The antibody Fv in this series covered a surface of a BrnT family toxin from Cyanophyceae made of several β-strands, the loops beside them and part of the N-terminal segment. Every statement about binding here rests on a predicted interface, so structures and outcomes alike were computed, not measured.

Target sequence: MTIFMQFREFDWDQSKRYSNIEKHRIDFAAVPPIFDGHCLIREDNRQDYQEIRMCLLGQLNGIICYVVYTIRGETCRLISARRANERERRKYQESIPQDGDC

Starting design: VH: EVQLVQSGAEVKKPGESLKISCKGSGYTFTSYKLGWVRQMPGKGLEWMGDIAPKNSRTTYSEKFKVQVTISADKSISTAYLQWSSLKASDTAMYYCARRIGDDESWNLIALEYWGQGTLVTVSS VL: DIVMTQTPLSLSVTPGQPASISCRSSQSLLLFNTLNSLHWYLQKPGQSPQLLIYKASNRASGVPDRFSGSGSGTDFTLKISRVEAEDVGVYYCSQYNNFRYTFGQGTKVEIK

Modelled complex:
Amino acid sequence: MTIFMQFREFDWDQSKRYSNIEKHRIDFAAVPPIFDGHCLIREDNRQDYQEIRMCLLGQLNGIICYVVYTIRGETCRLISARRANERERRKYQESIPQDGDC
Amino acid sequence: EVQLVQSGAEVKKPGESLKISCKGSGYTFTSYKLGWVRQMPGKGLEWMGDIAPKNSRTTYSEKFKVQVTISADKSISTAYLQWSSLKASDTAMYYCARRIGDDESWNLIALEYWGQGTLVTVSS
Amino acid sequence: DIVMTQTPLSLSVTPGQPASISCRSSQSLLLFNTLNSLHWYLQKPGQSPQLLIYKASNRASGVPDRFSGSGSGTDFTLKISRVEAEDVGVYYCSQYNNFRYTFGQGTKVEIK
């Protein structure tokens, strides 16, 4: 099977999926395409999590989103997804290459 | 000014334990991962692993994960590399290194600051 | 693990002439669409490594503009437009992926 995405599959806790829709109006099921575009990533070391968490800024349907996930083998486990705040949007936009010229 | 100051050179015998240190100053120690890099005599660089001092999470190269222990004491801004039983093949220069960016920085993971190195000599 | 392969392993350059070092990764460094997470270091004789280039093409602080990096995906190049005597040493590329770094074998640059 040929996969264009960096992860082979995505999963999530269904309870967190529903709370994320309620809190942030973003369904985890709609998030995976964000990984196909330009992204900023970092490790999330804010707390002593049982597994390494990643923070991502990316674009989903023209909206810059902040996503937290973990990696288990080739599976991306989504933990939360929200719209980026103003500071995060500026960081994302600064990272976009200004290379339209040859 | 960011500085990484390592403990001094060590001459040891096979079977002995050893703990070498790397003290960070000029920055918020708990906001940056700190890594260890080995260089065997006449050889290239090998990343051994690192630690996030805020939560003590370690990541090891597969080659080194059972051979060394990486730890940190954030109260004194110091990271450690530790062997329980040295071998002659552990003779090398050991560097600590810190990333450009802190834990809130995006995509800034290159190793910008390096300690002066600690030479470990293990001979019978 | 991602293997980093440098060519050449040794390079003798006349002062003032250009030099070029290639680094190839066994997998694309655009995984997780974060980066060309490819970095270049110089280790001068008797010294600790120093960062030259990060994220394929960004010069580190204090690095002269005669050093430039390029490339994407699996193929990366470090160029020195005019080699000076102070540029001698061993050059390493490195990558970061899946929370781990690996280094290339090194390229020793000498003045002939």

Antibody residues carry the prefix H: (heavy) or L: (light), and unprefixed residues belong to the target. Numbering is sequential along each chain. Each design was made from the template, the best design up to that point.

## Design 1: H:D103W

H:Asp103, in CDR-H3, rested against Asn45. With tryptophan there, predicted binding was essentially unchanged, and the starting design remained the template. The indole lay against Arg46 instead, apparently trading one loop contact for another of similar worth.

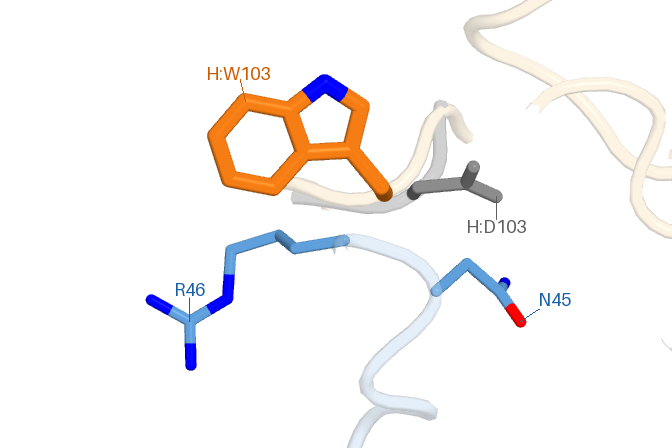
H:D103W beside Asn45 and Arg46, with the old side chain gray, the new one orange and target residues blue. Each close-up shows one of several predicted models, with close polar atoms joined by dashes; the text follows the consensus of the predictions, so the two can differ.

## Design 2: L:L35F

L:Leu35, in CDR-L1, made no lasting contact with the target. The phenylalanine variant ranked far better and became the template. Its ring reached the strand residue Ile41, as L:Phe32 now did too, while H:Asn55 gained a hydrogen bond to Asn45 and contact with Gln47. The larger side chain probably helped bury a hydrophobic spot that leucine had left open.

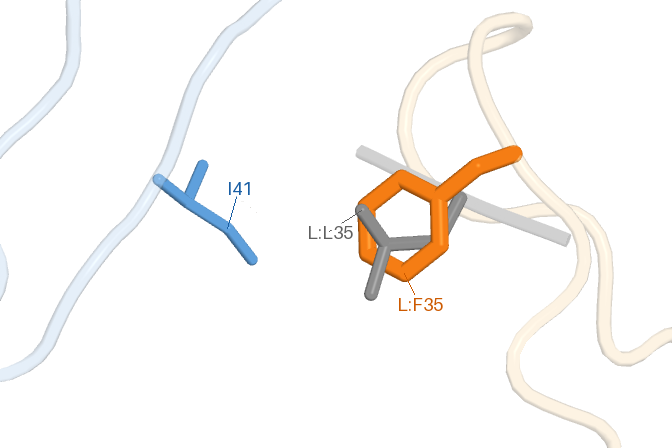
L:L35F shown with Ile41.

## Design 3: L:L30M

L:Leu30, also in CDR-L1, only grazed Gln6. Methionine made no real difference to the ranking and was not kept. It grazed the same residue, suggesting that this position lay too near the rim for a conservative swap to matter.

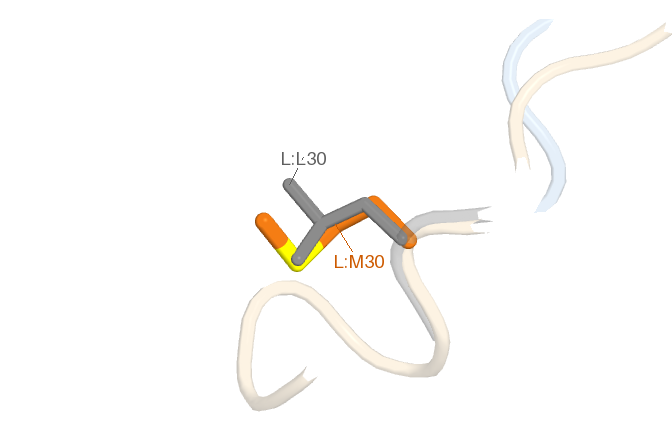
L:L30M, with no target residue near enough to draw.

## Design 4: L:Y96G

In CDR-L3, L:Tyr96 formed a hydrogen bond with Glu43. Removing the side chain left predicted binding about the same, and the template stood. Glycine had no stable contact, so the bond seemed dispensable, perhaps because Glu43 also had salt bridges to H:Lys33 and H:Arg99.

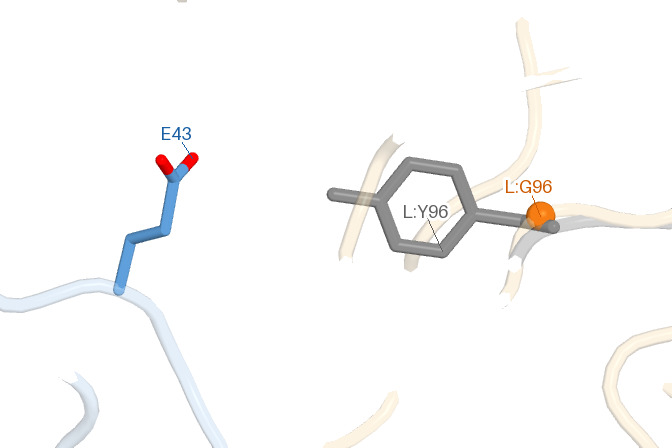
L:Y96G shown with Glu43.

## Design 5: L:F32L

L:Phe32 nestled among Gln6, Phe7, Phe35, Cys39 and Ile41, and its backbone hydrogen-bonded to Gln6. The leucine design ranked worse and was set aside. Leucine kept Cys39 and Ile41 but exchanged the other partners for packing and a backbone hydrogen bond with Phe4. The smaller side chain likely filled this partly aromatic pocket less well than a flat ring.

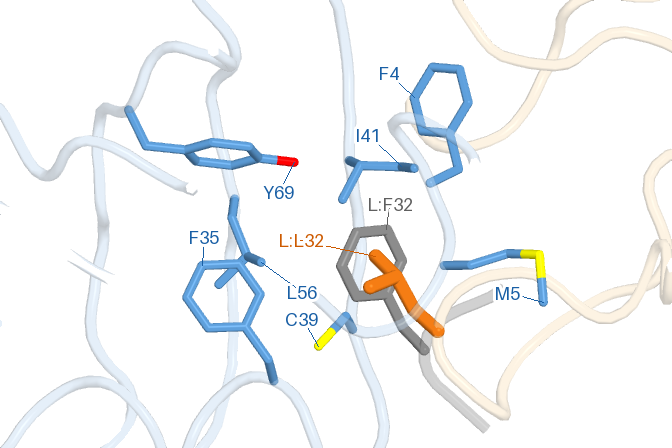
L:F32L among Phe4, Met5, Phe35, Cys39, Ile41, Leu56 and Tyr69.

## Design 6: L:Y96N

L:Tyr96, the hydrogen-bond partner of Glu43, was next changed to asparagine. Predicted binding was reduced, so tyrosine stayed. Asparagine found no regular partner, and H:Asn55 lost its contacts with Asn45 and its packing against Gln47. Since glycine had been tolerated, the missing Glu43 bond could not explain the result alone. An unsatisfied polar amide may have cost more than an empty space.

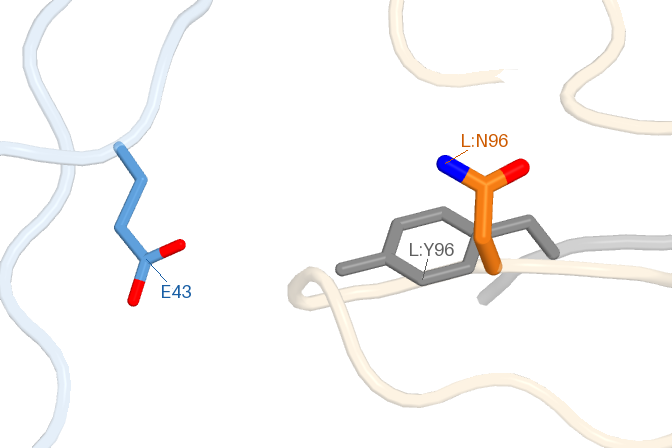
L:Y96N shown with Glu43.

## Design 7: L:F32I

This mutation put isoleucine in place of the ring that lay against Gln6, Phe7, Phe35, Cys39 and Ile41. It ranked worse than the template and was dropped. Like leucine, isoleucine touched Phe4, Cys39 and Ile41 while missing Phe7 and Phe35. The two results implied that this pocket called for aromatic size and shape as well as hydrophobicity.

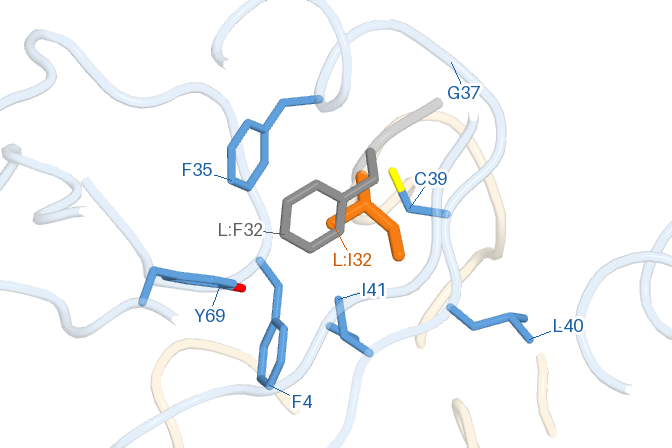
L:F32I with surrounding residues including Phe4, Phe35, Cys39 and Ile41.

## Design 8: H:R99D

H:Arg99, at the base of CDR-H3, formed a salt bridge with Glu43. Aspartate sharply reduced predicted binding and was not retained. The short acidic side chain held no target residue. Reversing the charge removed an ion pair and probably added repulsion from the glutamate.

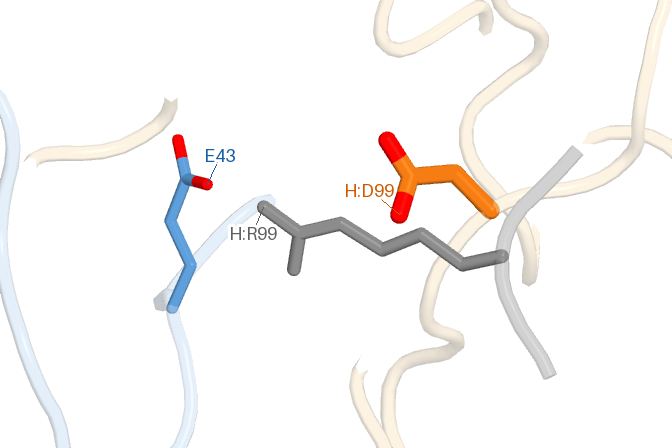
H:R99D shown with Glu43.

## Design 9: L:L31I

L:Leu31, in CDR-L1, lightly brushed Gln6 and Ile41. Isoleucine improved predicted binding and joined L:L35F in the template. It made only glancing contact with Met5 and Ile41, and L:Thr34 lost a hydrogen bond to the Gly37 backbone. These contacts did not explain the gain, though β-branching may have influenced the loop's shape.

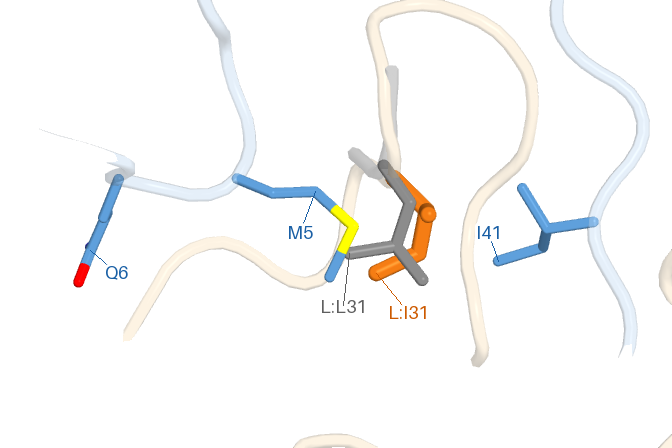
L:L31I near Met5, Gln6 and Ile41.

## Design 10: H:S105R

H:Ser105, in CDR-H3, sat just within reach of Ile41 and Arg42. With arginine the design ranked far worse, and serine was kept. Arginine engaged those residues no more closely, so its direct contacts offered no explanation. A bulky side chain might have disturbed the stretch of loop carrying H:Trp106 and H:Asn107.

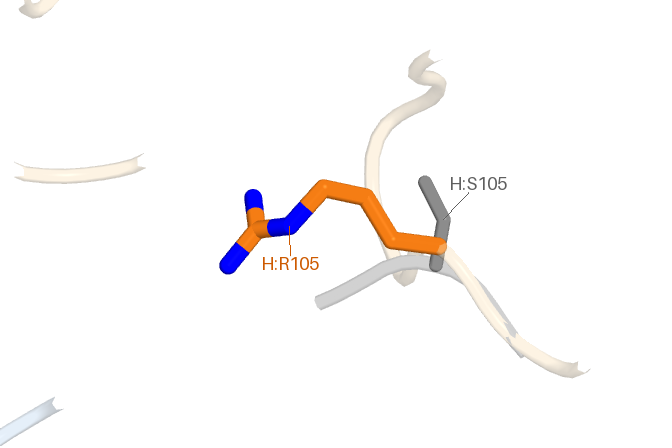
H:S105R, with no target residue close enough to be shown.

## Design 11: H:R57N + H:R99Y

H:Arg57, in CDR-H2, hydrogen-bonded to the Tyr49 backbone and lay along Glu51 and Ile52, while H:Arg99 paired with Glu43. Predicted binding was reduced, and neither mutation went forward. Asparagine merely skimmed Asn45 and Ile52, and tyrosine had no consistent partner. The lost salt bridge was a plausible cause given Design 8, but the two effects could not be separated.

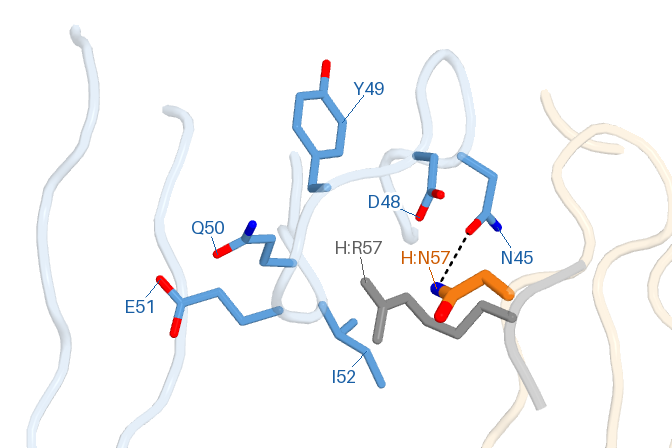
H:R57N near Asn45 and the stretch from Asp48 to Ile52.

## Design 12: H:A52F

H:Ala52, in CDR-H2, touched Asn45. The phenylalanine variant ranked level with the template and did not replace it. The ring also met Asn45, while neighboring residues gained hydrogen bonds to Asn45 and lost one to Gln47. There seemed to be room for the bulk, with gains and losses roughly cancelling.

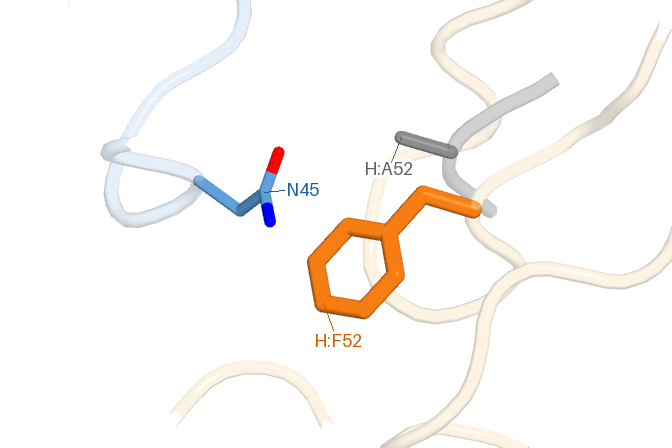
H:A52F shown with Asn45.

## Design 13: H:N55I + H:I109F

H:Asn55, in CDR-H2, lay against Asn45, Gln47 and Asp48 and hydrogen-bonded to the Gln47 backbone. H:Ile109, in CDR-H3, had no persistent contact. Together the mutations ranked better, and both entered the template. H:Ile55 covered the same loop residues without the hydrogen bond, H:Phe109 reached Ile41, and H:Asp103 gained a hydrogen bond to Asn45. Further burial of Ile41 would echo Design 2, although the credit belonged to the pair.

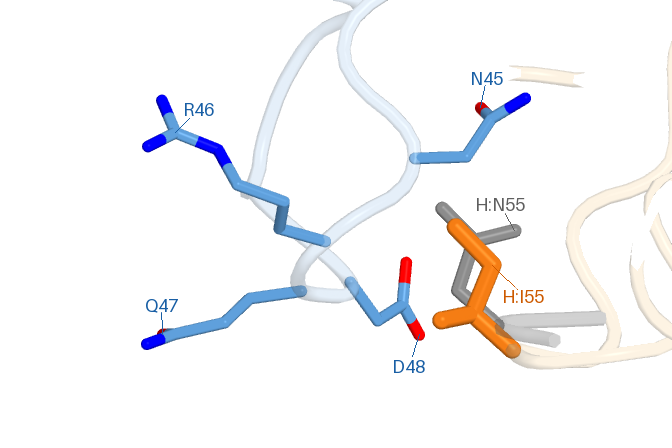
H:N55I beside Asn45, Arg46, Gln47 and Asp48.

## Design 14: L:N33S

In this template, L:Asn33 of CDR-L1 had only a faint contact with Asp36. Serine left predicted binding effectively unchanged and was not adopted. Even the faint contact disappeared, so it had presumably contributed little.

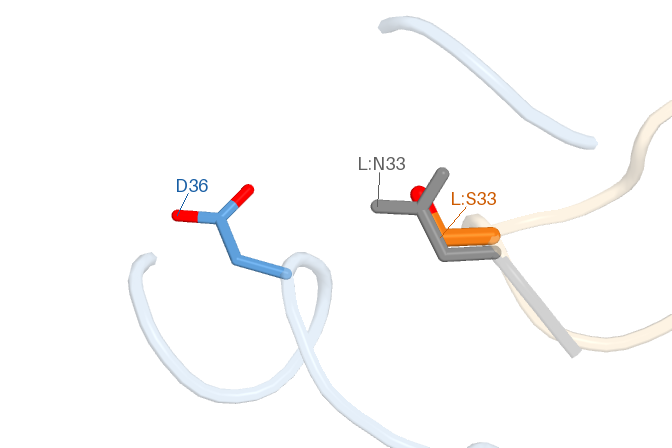
L:N33S shown with Asp36.

## Design 15: L:F32D + L:F35R

L:Phe32 now sat among Met5, Phe7, Phe35, Cys39, Ile41 and Leu56, and L:Phe35 covered Ile41. The doubly charged variant ranked worse, leaving the template as it was. The antibody shifted on the target, with aspartate scarcely reaching Cys39 and Ile41 and arginine holding nothing steadily. Charged groups are costly to strip of water, which likely made the pair a poor match for this nonpolar patch.

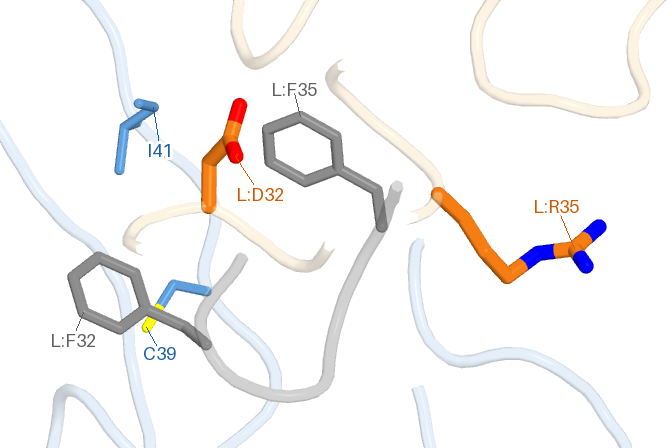
L:F32D + L:F35R near Cys39 and Ile41, with the template overlaid on the new pose.

## Design 16: H:R57W + H:F109I

H:Arg57 leaned on Ile52, and H:Phe109 on Ile41. These mutations greatly reduced predicted binding and were discarded. Tryptophan contacted Glu51 and Ile52, the restored isoleucine lost Ile41, and the antibody settled in a different position. H:Ile55 came away from Asn45 and Gln47, and H:Asp103 exchanged its Asn45 hydrogen bond for interactions with Arg42 and Arg46. Either the bulky indole or the loss of the ring on Ile41 could have contributed.

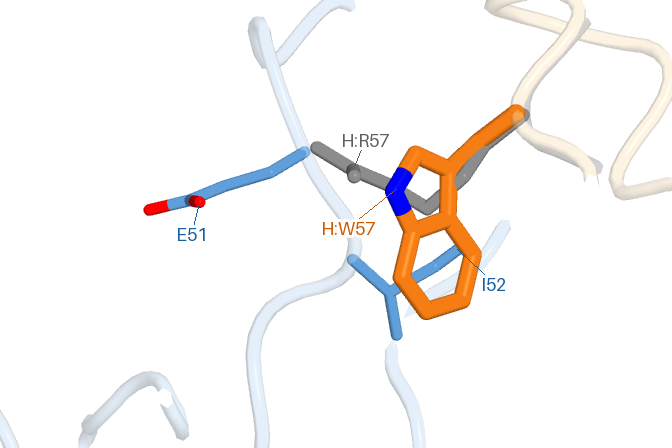
H:R57W near Glu51 and Ile52, with the template superimposed on the new pose.

## Design 17: H:S105Y

H:Ser105, still on the fringe of Ile41 and Arg42, was changed to tyrosine. The design ranked worse and was not carried forward. Tyrosine made the same marginal contacts, which again left the result unexplained. Both a charged and a neutral large residue had fared poorly here, suggesting that the loop favored a small one.

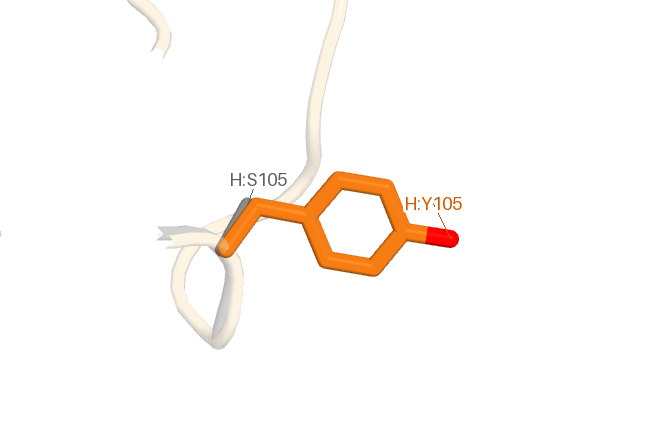
H:S105Y, with no target residue within drawing distance.

## Design 18: H:W106V + H:N107K

In CDR-H3, H:Trp106 spread across Leu40, Ile41, Arg42, Cys55, Leu56, Leu57, Tyr66 and Lys91. H:Asn107 touched Leu40 and hydrogen-bonded to the backbone of Cys39 and Ile41. The double mutant ranked far worse and was not kept. It could not be placed on the target with confidence, so no new contacts could be assigned. Losing both the broad indole and the backbone-binding amide probably removed a central anchor, though neither change was tested alone.

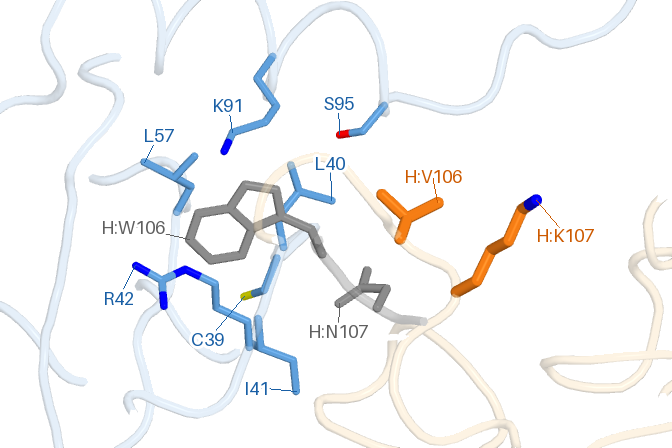
H:W106V + H:N107K with Cys39 to Arg42, Leu57, Lys91 and Ser95.

## What the target wants from a binder

Design 13 was the best overall. It carried L:L31I + L:L35F + H:N55I + H:I109F, ranked far better than the starting design and had a confidently predicted interface.

Final design: VH: EVQLVQSGAEVKKPGESLKISCKGSGYTFTSYKLGWVRQMPGKGLEWMGDIAPKISRTTYSEKFKVQVTISADKSISTAYLQWSSLKASDTAMYYCARRIGDDESWNLFALEYWGQGTLVTVSS VL: DIVMTQTPLSLSVTPGQPASISCRSSQSLLIFNTFNSLHWYLQKPGQSPQLLIYKASNRASGVPDRFSGSGSGTDFTLKISRVEAEDVGVYYCSQYNNFRYTFGQGTKVEIK

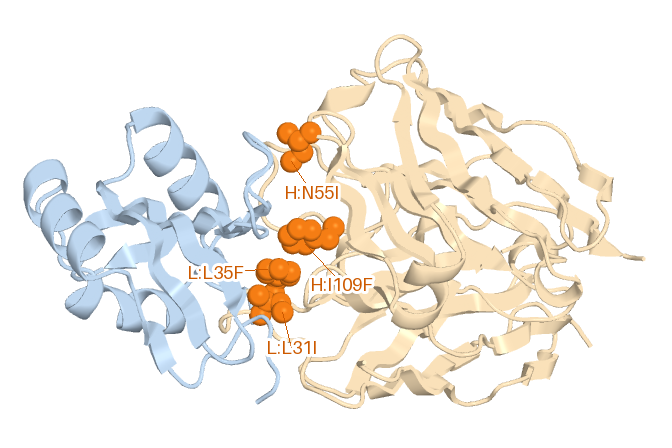
The whole final complex, with the target pale blue, the antibody pale orange and side chains that differ from the start as orange spheres.

The predictions favored aromatic cover around Ile41. Phenylalanine outranked leucine at L:35, and both leucine and isoleucine at L:32. H:Phe109 joined this cluster, although its benefit was seen only together with H:Ile55, which lay on the loop from Asn45 to Asp48. Along the strand containing Ile41, the favored arrangement used H:Trp106 for broad packing and H:Asn107 for hydrogen bonds to the target backbone. Glu43 was met by positive charge from H:Lys33 and H:Arg99, with L:Phe99 packed against it and against Ile52 and Met54.

The predictions also preferred isoleucine at L:31 and serine at H:105, despite their slight contacts. The swaps tried at H:52, H:103, L:30 and L:33 made little difference. The changes to avoid, on this computed evidence, were an acid at H:99, large residues at H:105, asparagine at L:96, charges replacing both CDR-L1 phenylalanines, and the joint loss of H:Trp106 and H:Asn107. Both designs that replaced H:Arg57 also fell behind, but each carried a second mutation, so its own importance remained uncertain.